The target was a MoaD/ThiS family protein from Chloroflexota.

Target sequence: MNQINFASIILDKPLVNEKTTIQIQSGEYLRGFLSQLNIKPGFSFIILVNGVVSDGDYYVQAGDVIHCLPQITGG

Starting nanobody, numbered sequentially along the chain: QVQLQESGGGLVQAGGSLRLSCATSTHLSSRTAMAWFRQAPGKEREFVAVLSVRNGGTDYANSVKNRFTISRDNAKNTVYLQMNSLKPEDTAVYYCAAYEMIYDDGDPYEEENWGQGTQVTVSS

Here is the predicted structure of the unmutated complex.
Amino acid sequence: MNQINFASIILDKPLVNEKTTIQIQSGEYLRGFLSQLNIKPGFSFIILVNGVVSDGDYYVQAGDVIHCLPQITGG
Amino acid sequence: QVQLQESGGGLVQAGGSLRLSCATSTHLSSRTAMAWFRQAPGKEREFVAVLSVRNGGTDYANSVKNRFTISRDNAKNTVYLQMNSLKPEDTAVYYCAAYEMIYDDGDPYEEENWGQGTQVTVSS
Repeated sequence: MNQINFASIILDKPLVNEKTTIQIQSGEYLRGFLSQLNIKPGFSFIILVNGVVSDGDYYVQAGDVIHCLPQITGG
Repeated sequence: QVQLQESGGGLVQAGGSLRLSCATSTHLSSRTAMAWFRQAPGKEREFVAVLSVRNGGTDYANSVKNRFTISRDNAKNTVYLQMNSLKPEDTAVYYCAAYEMIYDDGDPYEEENWGQGTQVTVSS
């Protein structure tokens, strides 16, 4: 395998128009990848790493599956 | 596929309390997060609270923090939302959701399931 990976970020409606899985490098803080997500305006999200509530200070491990749960901003 | 059933909604005066329940049809895996969302007429569904099955970790929307508590009874496969100090702006249909990590042919994905909702109405 030429590519070491690998964690996945799973996005769905309404954060994005169509369910999307993004592959990211392990061994980096999650926050750097979160800033690159193409999220619809007016939304933020809660982060689940392998089903556990987390945040951008999480250090990504190989095999992680990361969910973003939609949250409406402005509250 | 897990089935979710909400209950406990109703009409309550401002300042009052309600406890919502979400019964699940099966035991939840450790890769599951349980969440409550709510939706008022004409608005998008709004995140309320989430609980991680694995370690009991929780998070809340700022609008409900310190007033609402999400909890789980492992023996009953039931998740609760205790709502205290209710305000008219808490009026909504409340939904329970399960977010479960699934691996299919080595590719990770999530499966989400929603209940039918329970109406909470807070009068002034």

No binding was measured, and every structure and outcome described here came from a computational prediction.

With the binder's Glu100 to Met edit in place, the target was predicted to be engaged about as well as by the parent sequence. Neither side chain at this CDR3 position made steady contact with the target. Elsewhere, a backbone hydrogen bond linking the binder's Glu110 with the target's Lys19 disappeared at no evident cost. The edit was not kept.

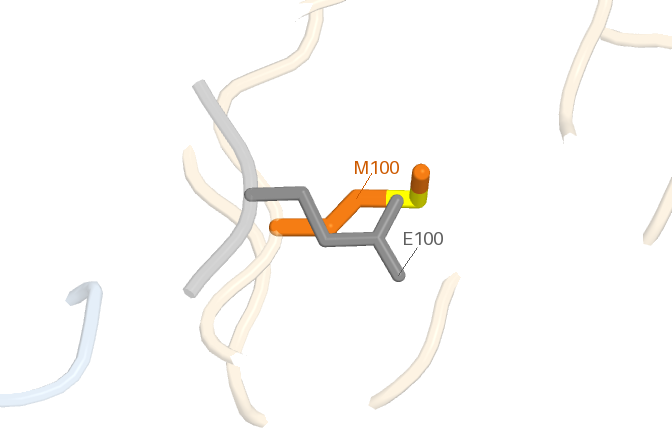
Glu100 to Met, with the old side chain gray and the new one orange; target residues, blue in the close-ups, are too distant to appear here. The close-ups each come from a single predicted structure, whose polar contacts are dashed; a bond that most other predictions lack is treated as absent in the text.

As for Glu100 to Leu, this mutant was expected to bind much like the parent sequence. Leucine also made no lasting contact, although the neighboring Tyr99 now rested against the target's Leu48. Trading the charge for a nonpolar side chain seemed to matter little at this position, and the starting design remained the parent sequence.

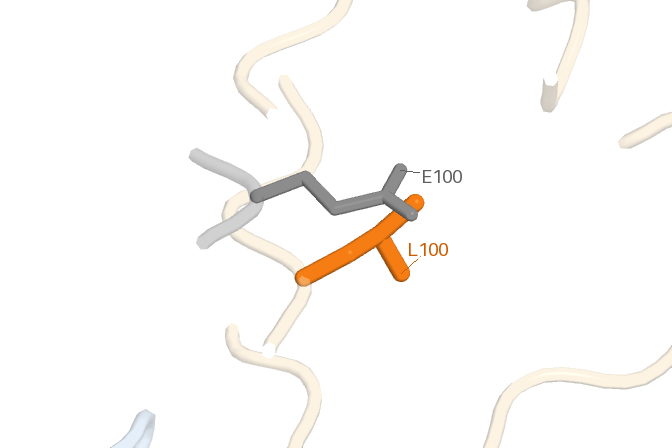
Glu100 to Leu, with no target residue near enough to be drawn.

From what the model said, Thr32 to Leu together with Ser52 to Ile likely diminished binding greatly. Thr32, in CDR1, had only grazed the target's Gly51, whereas Ser52, in CDR2, had hydrogen-bonded to the backbone of the target's Gly51 and Val53. Isoleucine is bulkier than serine and has no hydroxyl to offer an exposed backbone. That could explain the loss, but the mutant had no reliable pose and neither edit was tested alone. Both were discarded.

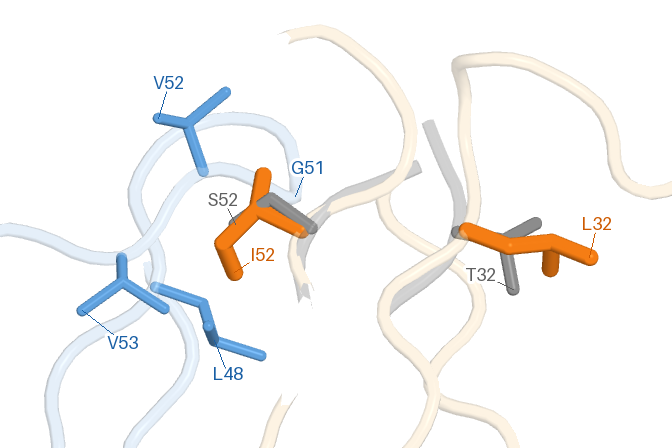
Thr32 to Leu and Ser52 to Ile, laid onto the parent's pose beside the target's Leu48, Gly51, Val52 and Val53.

For the Ala33 to Ile mutant, predicted affinity was lower than that of the parent sequence. The methyl group of this CDR1 alanine had sat against the target's Leu48, and with isoleucine the binder could not be placed with confidence. A larger hydrophobic group helps only where there is room for it, and this spot was probably already filled. Alanine stayed.

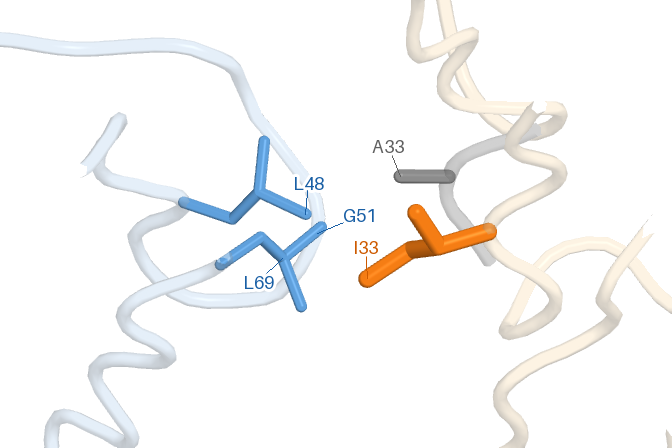
Ala33 to Ile near the target's Leu48, Gly51 and Leu69.

With Glu100 to Val and Glu110 to Asp in place, the target was predicted to be engaged far better than by the parent sequence. Val100 made no steady contact. Glu110, also in CDR3, had lain against the target's Ile10 and His67, uncomfortably near the like charge of Asp12. The shorter aspartate kept the Ile10 contact and a hydrogen bond to His67, no longer sat close to Asp12, and formed a salt bridge with the target's Lys19.

Elsewhere, the binder's Tyr103 and Pro108 reached the target's Gly63 and Ser8, respectively, while Ser52 lost its bond to Gly51. A better-placed carboxylate seemed the likeliest source of the gain, though no mutant separated the edits. Both entered the parent sequence.

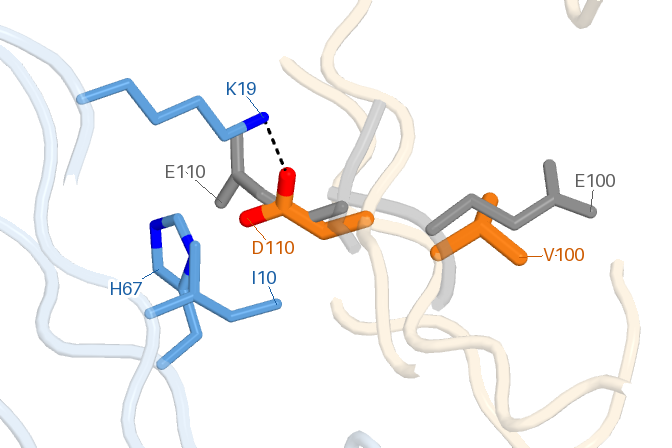
Glu100 to Val and Glu110 to Asp, with the target's Ile10, Lys19 and His67.

As for Thr32 to Ala combined with Ser52 to Lys, the mutant was expected to bind far more loosely than the parent sequence. Thr32 had been marginal to the interface, but Ser52 had touched the target's Val52 and hydrogen-bonded to the backbone of Val53. Lysine can donate hydrogen bonds, yet only from the end of a long chain, which would presumably suit so close an approach poorly. No dependable pose emerged, and the alanine could also have been responsible. Neither edit was retained.

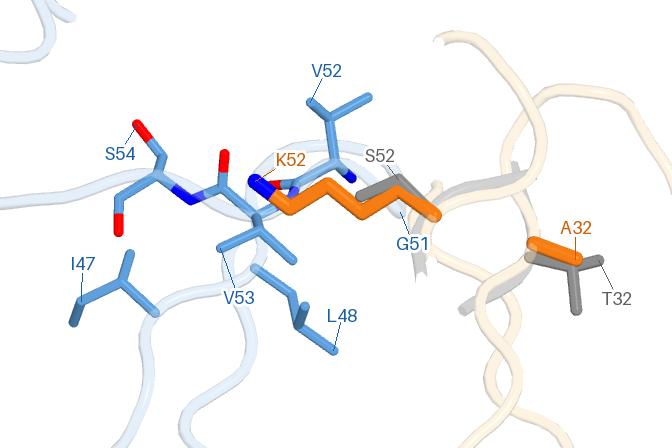
Thr32 to Ala and Ser52 to Lys, laid onto the parent's pose near the target's Leu48 and Gly51 through Ser54.

According to the model, Ala33 to Thr with Met101 to Asn likely weakened binding severely. Met101, in CDR3, had stretched across the target's Leu48, Asn50, Gly51, Val65 and His67, and Ala33 had also met Leu48. Both edits put polar groups against a partly hydrophobic surface, where shedding water may have been costly, and threonine added bulk besides. The complex could not be modelled with confidence, nor the loss assigned to either edit. The pair was dropped.

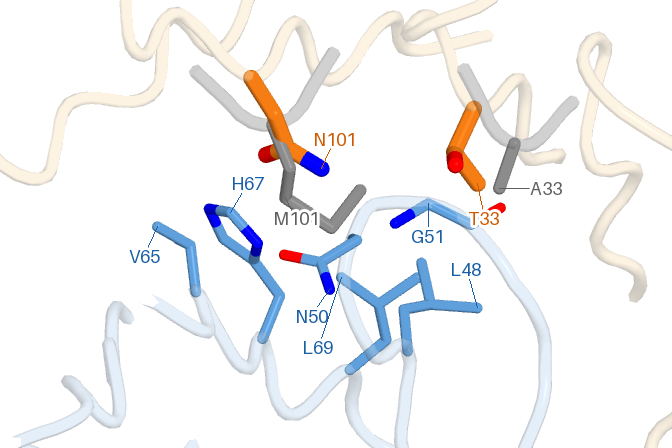
Ala33 to Thr and Met101 to Asn, with the target's Leu48, Asn50, Gly51, Val65, His67 and Leu69.

For the mutant carrying Thr32 to Trp, Arg54 to Ala and Tyr103 to Asn, computed affinity was far below that of the parent sequence. Arg54, in CDR2, had leaned on the target's Val52, and Tyr103, in CDR3, had covered Gly63 and Val65. Shortening both may have removed useful contact, while a large ring at position 32 may have crowded the target's Gly51 or disturbed CDR1. Without a trustworthy pose these causes could not be told apart, and none of the edits was kept.

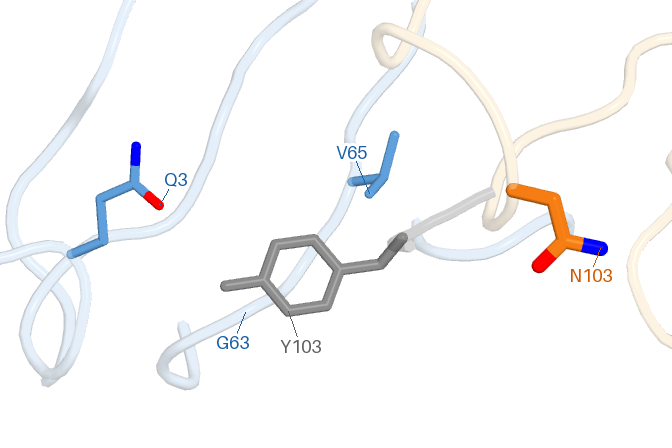
Tyr103 to Asn, laid onto the parent's pose beside the target's Gln3, Gly63 and Val65.

With Met101 to Thr in place, the target was predicted to be engaged less well than by the parent sequence. Of the broad patch that methionine had covered, threonine touched only the target's Val65. The binder's Arg31 lost its contact and hydrogen bond with the target's Asn50, and Tyr103 left Gly63. Although Tyr103 now bonded to Asn50 and Asp110 settled against the target's His67, a small polar residue at position 101 appeared a poor trade. Methionine was retained.

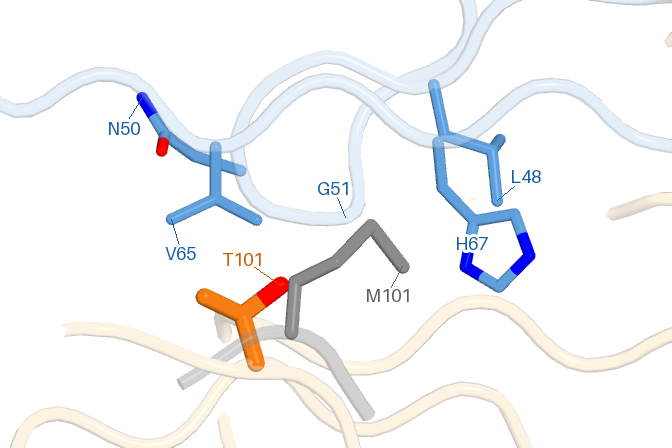
Met101 to Thr against the target's Leu48, Asn50, Gly51, Val65 and His67.

As for Gly106 to Pro, the mutant was expected to bind much more weakly than the parent sequence. Gly106, in CDR3, had merely brushed the target's Gln3, so lost contact hardly explained the result. Glycine permits backbone angles that proline forbids, and the loop may have needed them to present its other residues. The mutant yielded no reliable pose in which to check this, and glycine stayed.

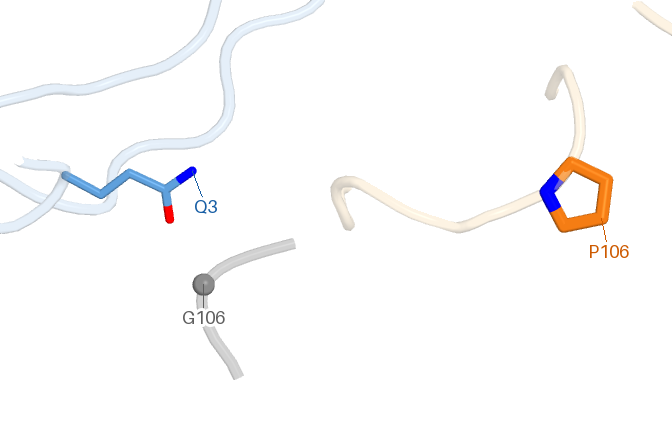
Gly106 to Pro, laid onto the parent's pose near the target's Gln3.

From what the model said, Met101 to Val likely enhanced binding. Valine covered less than methionine had, touching the target's Asn50 and Val65, but other binder residues gained contacts. Tyr99 met the target's Leu48, framework Phe37 met Leu69, and Tyr103 exchanged its packing on Gly63 for a hydrogen bond to that residue's backbone. Arg31 lost its bond to the target's Asn50, and the binder's Val50 left the target's Val53.

The comparison with threonine was instructive, since the two have nearly the same shape and differ by a methyl in place of a hydroxyl. This site apparently valued nonpolar character above reach. Val101 joined the parent sequence.

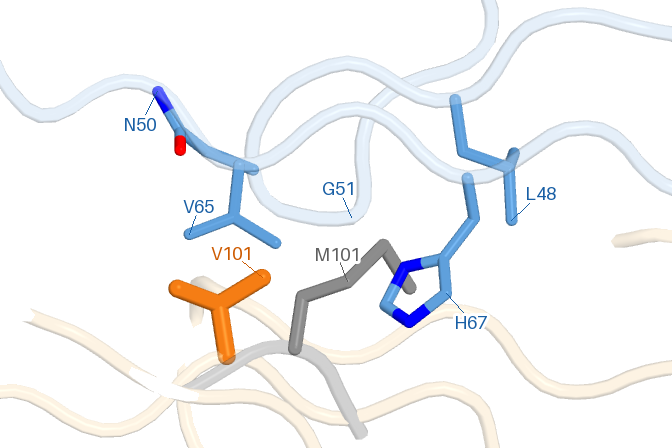
Met101 to Val against the target's Leu48, Asn50, Gly51, Val65 and His67.

For the Tyr103 to Lys mutant, predicted affinity was similar to that of the parent sequence. Lysine reproduced tyrosine's hydrogen bonds to the target's Asn50 and the Gly63 backbone and added a salt bridge with Asp64, while the binder's Pro108 lost touch with the target's Val65. Exposed salt bridges often yield little because water competes for both charges, which may have applied here. The edit was not adopted at this stage.

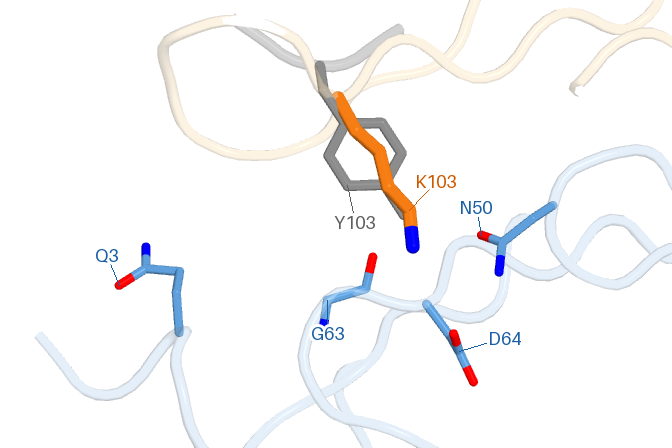
Tyr103 to Lys among the target's Gln3, Asn50, Gly63 and Asp64.

With Pro108 to Asp in place, the target was predicted to be engaged worse than by the parent sequence. The CDR3 proline had rested on the target's Gly63 and Val65, whereas aspartate touched only Val65, a hydrophobic partner with nothing to offer a charge. The binder's Phe37 also left the target's Leu69. Restored hydrogen bonds from Arg31 to the target's Asn50 and from Ser52 to its Gly51 evidently did not compensate, and the edit was set aside.

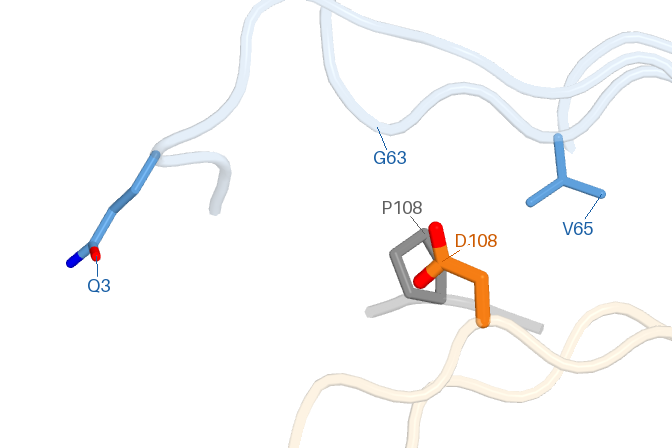
Pro108 to Asp near the target's Gln3, Gly63 and Val65.

As for Thr32 to Pro with Asp107 to Tyr, the mutant was expected to bind far less tightly than the parent sequence. Thr32 and the CDR3 residue Asp107 had scarcely reached the target's Gly51 and Gln3, respectively, so their contacts did not account for the result. Proline may have distorted CDR1, or the large tyrosine may have upset CDR3, but no convincing pose was found. Both edits were abandoned.

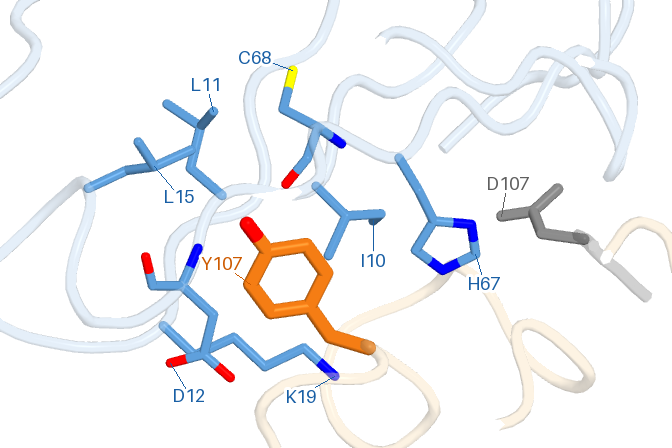
Asp107 to Tyr, laid onto the parent's pose, with target residues including Ile10, Asp12, Lys19 and His67.

According to the model, Pro108 to Val likely had little effect on binding. Like aspartate, valine kept the contact with the target's Val65 and lost that with Gly63, while the binder's Val50 returned to the target's Val53. The contrast suggested that aspartate had suffered more from its charge than from the absence of the proline ring. The parent sequence was left unchanged.

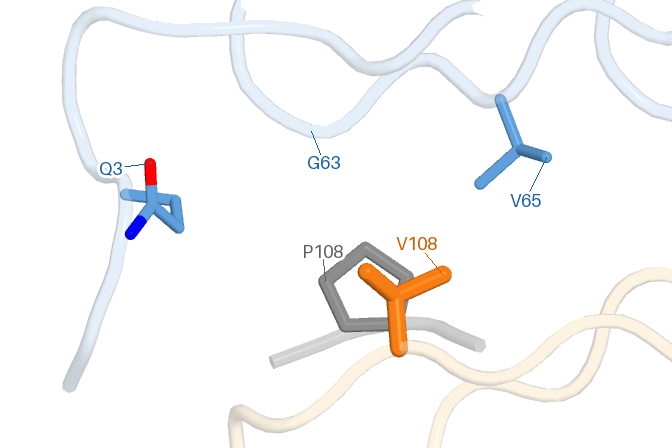
Pro108 to Val near the target's Gln3, Gly63 and Val65.

For the mutant combining Asp59 to Leu, Tyr103 to Lys and Pro108 to Val, computed affinity was higher than that of the parent sequence. Asp59, in CDR2, had hardly touched the target's Ile46, whereas leucine lay against both Ile46 and Val53, matching hydrophobic surface with hydrophobic surface. The binder's Ser52 regained its bond to the Gly51 backbone. Lys103 and Val108 only skimmed the target, and each had been neutral alone. Leu59 was therefore the probable contributor, although it was never tested by itself. All three edits were carried forward.

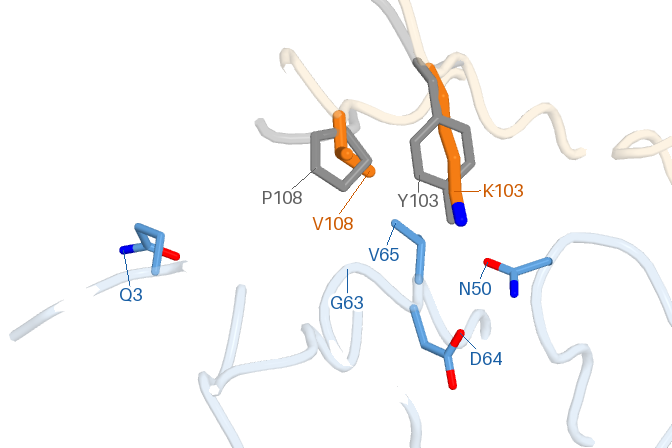
Tyr103 to Lys and Pro108 to Val, with the target's Gln3, Asn50, Gly63, Asp64 and Val65.

With Glu111 to Asp in place, the target was predicted to be engaged less well than by the parent sequence. Glu111, in CDR3, had made only glancing contact with the target's His67, and aspartate made no steady contact at all. More tellingly, the neighboring Asp110 lost both its packing and its hydrogen bond with His67. The edit may thus have acted by shifting the loop, and it was not kept.

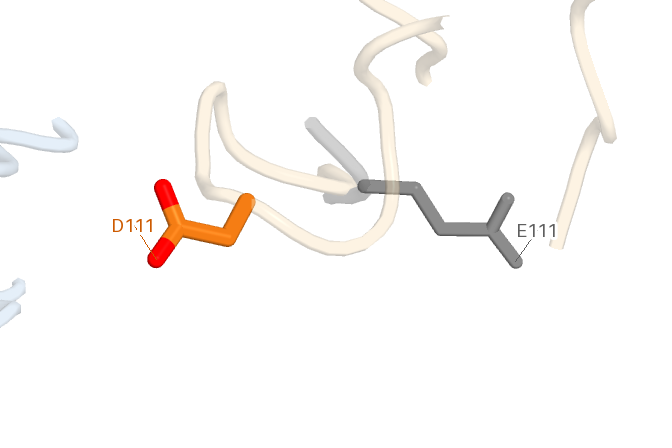
Glu111 to Asp, with the parent laid onto the mutant's pose and no target residue close enough to be drawn.

The best design overall carried Asp59 to Leu, Glu100 to Val, Met101 to Val, Tyr103 to Lys, Pro108 to Val and Glu110 to Asp. It was predicted to bind far better than the starting nanobody, with a confidently modelled interface.

Final sequence: QVQLQESGGGLVQAGGSLRLSCATSTHLSSRTAMAWFRQAPGKEREFVAVLSVRNGGTLYANSVKNRFTISRDNAKNTVYLQMNSLKPEDTAVYYCAAYVVIKDDGDVYDEENWGQGTQVTVSS

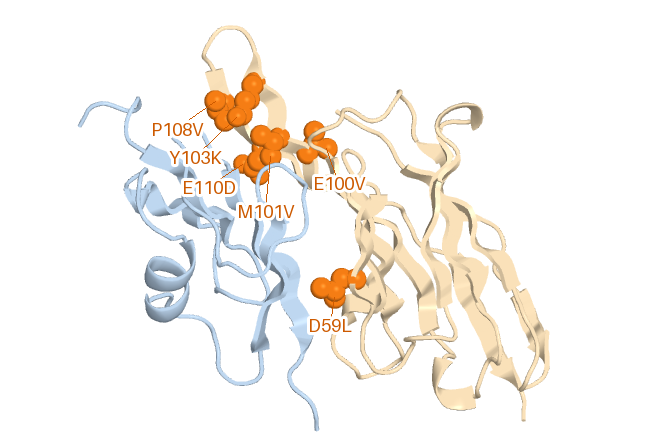
The final complex, with the target pale blue, the binder pale orange and the side chains that differ from the start as orange spheres.

The predictions favored nonpolar cover for the target's strand residues Ile46, Leu48, Val65 and Leu69 and the nearby Val53 and Pro70. The binder supplied it through aromatic Phe37, Phe47 and Tyr99, aliphatic Val50 and Leu59, a small Ala33 and a compact Val101, with Arg31 and Arg54 resting on the target's Asn50 and Val52. The favored polar contacts were short in reach: Ser52 to the backbone of the target's Gly51 and Val53, and Asp110 to its Lys19 and His67, clear of Asp12. Binder positions 100 and 103 tolerated some variety, and relieving the like-charge approach of Glu112 to the target's Asp12 went untested.

The predictions disfavored added bulk at binder position 33, a polar residue at 101, a negative charge at 108, proline at 106 and a shortened Glu111. Replacing Thr32 or Ser52 also looked risky, although those edits were only ever seen in combinations.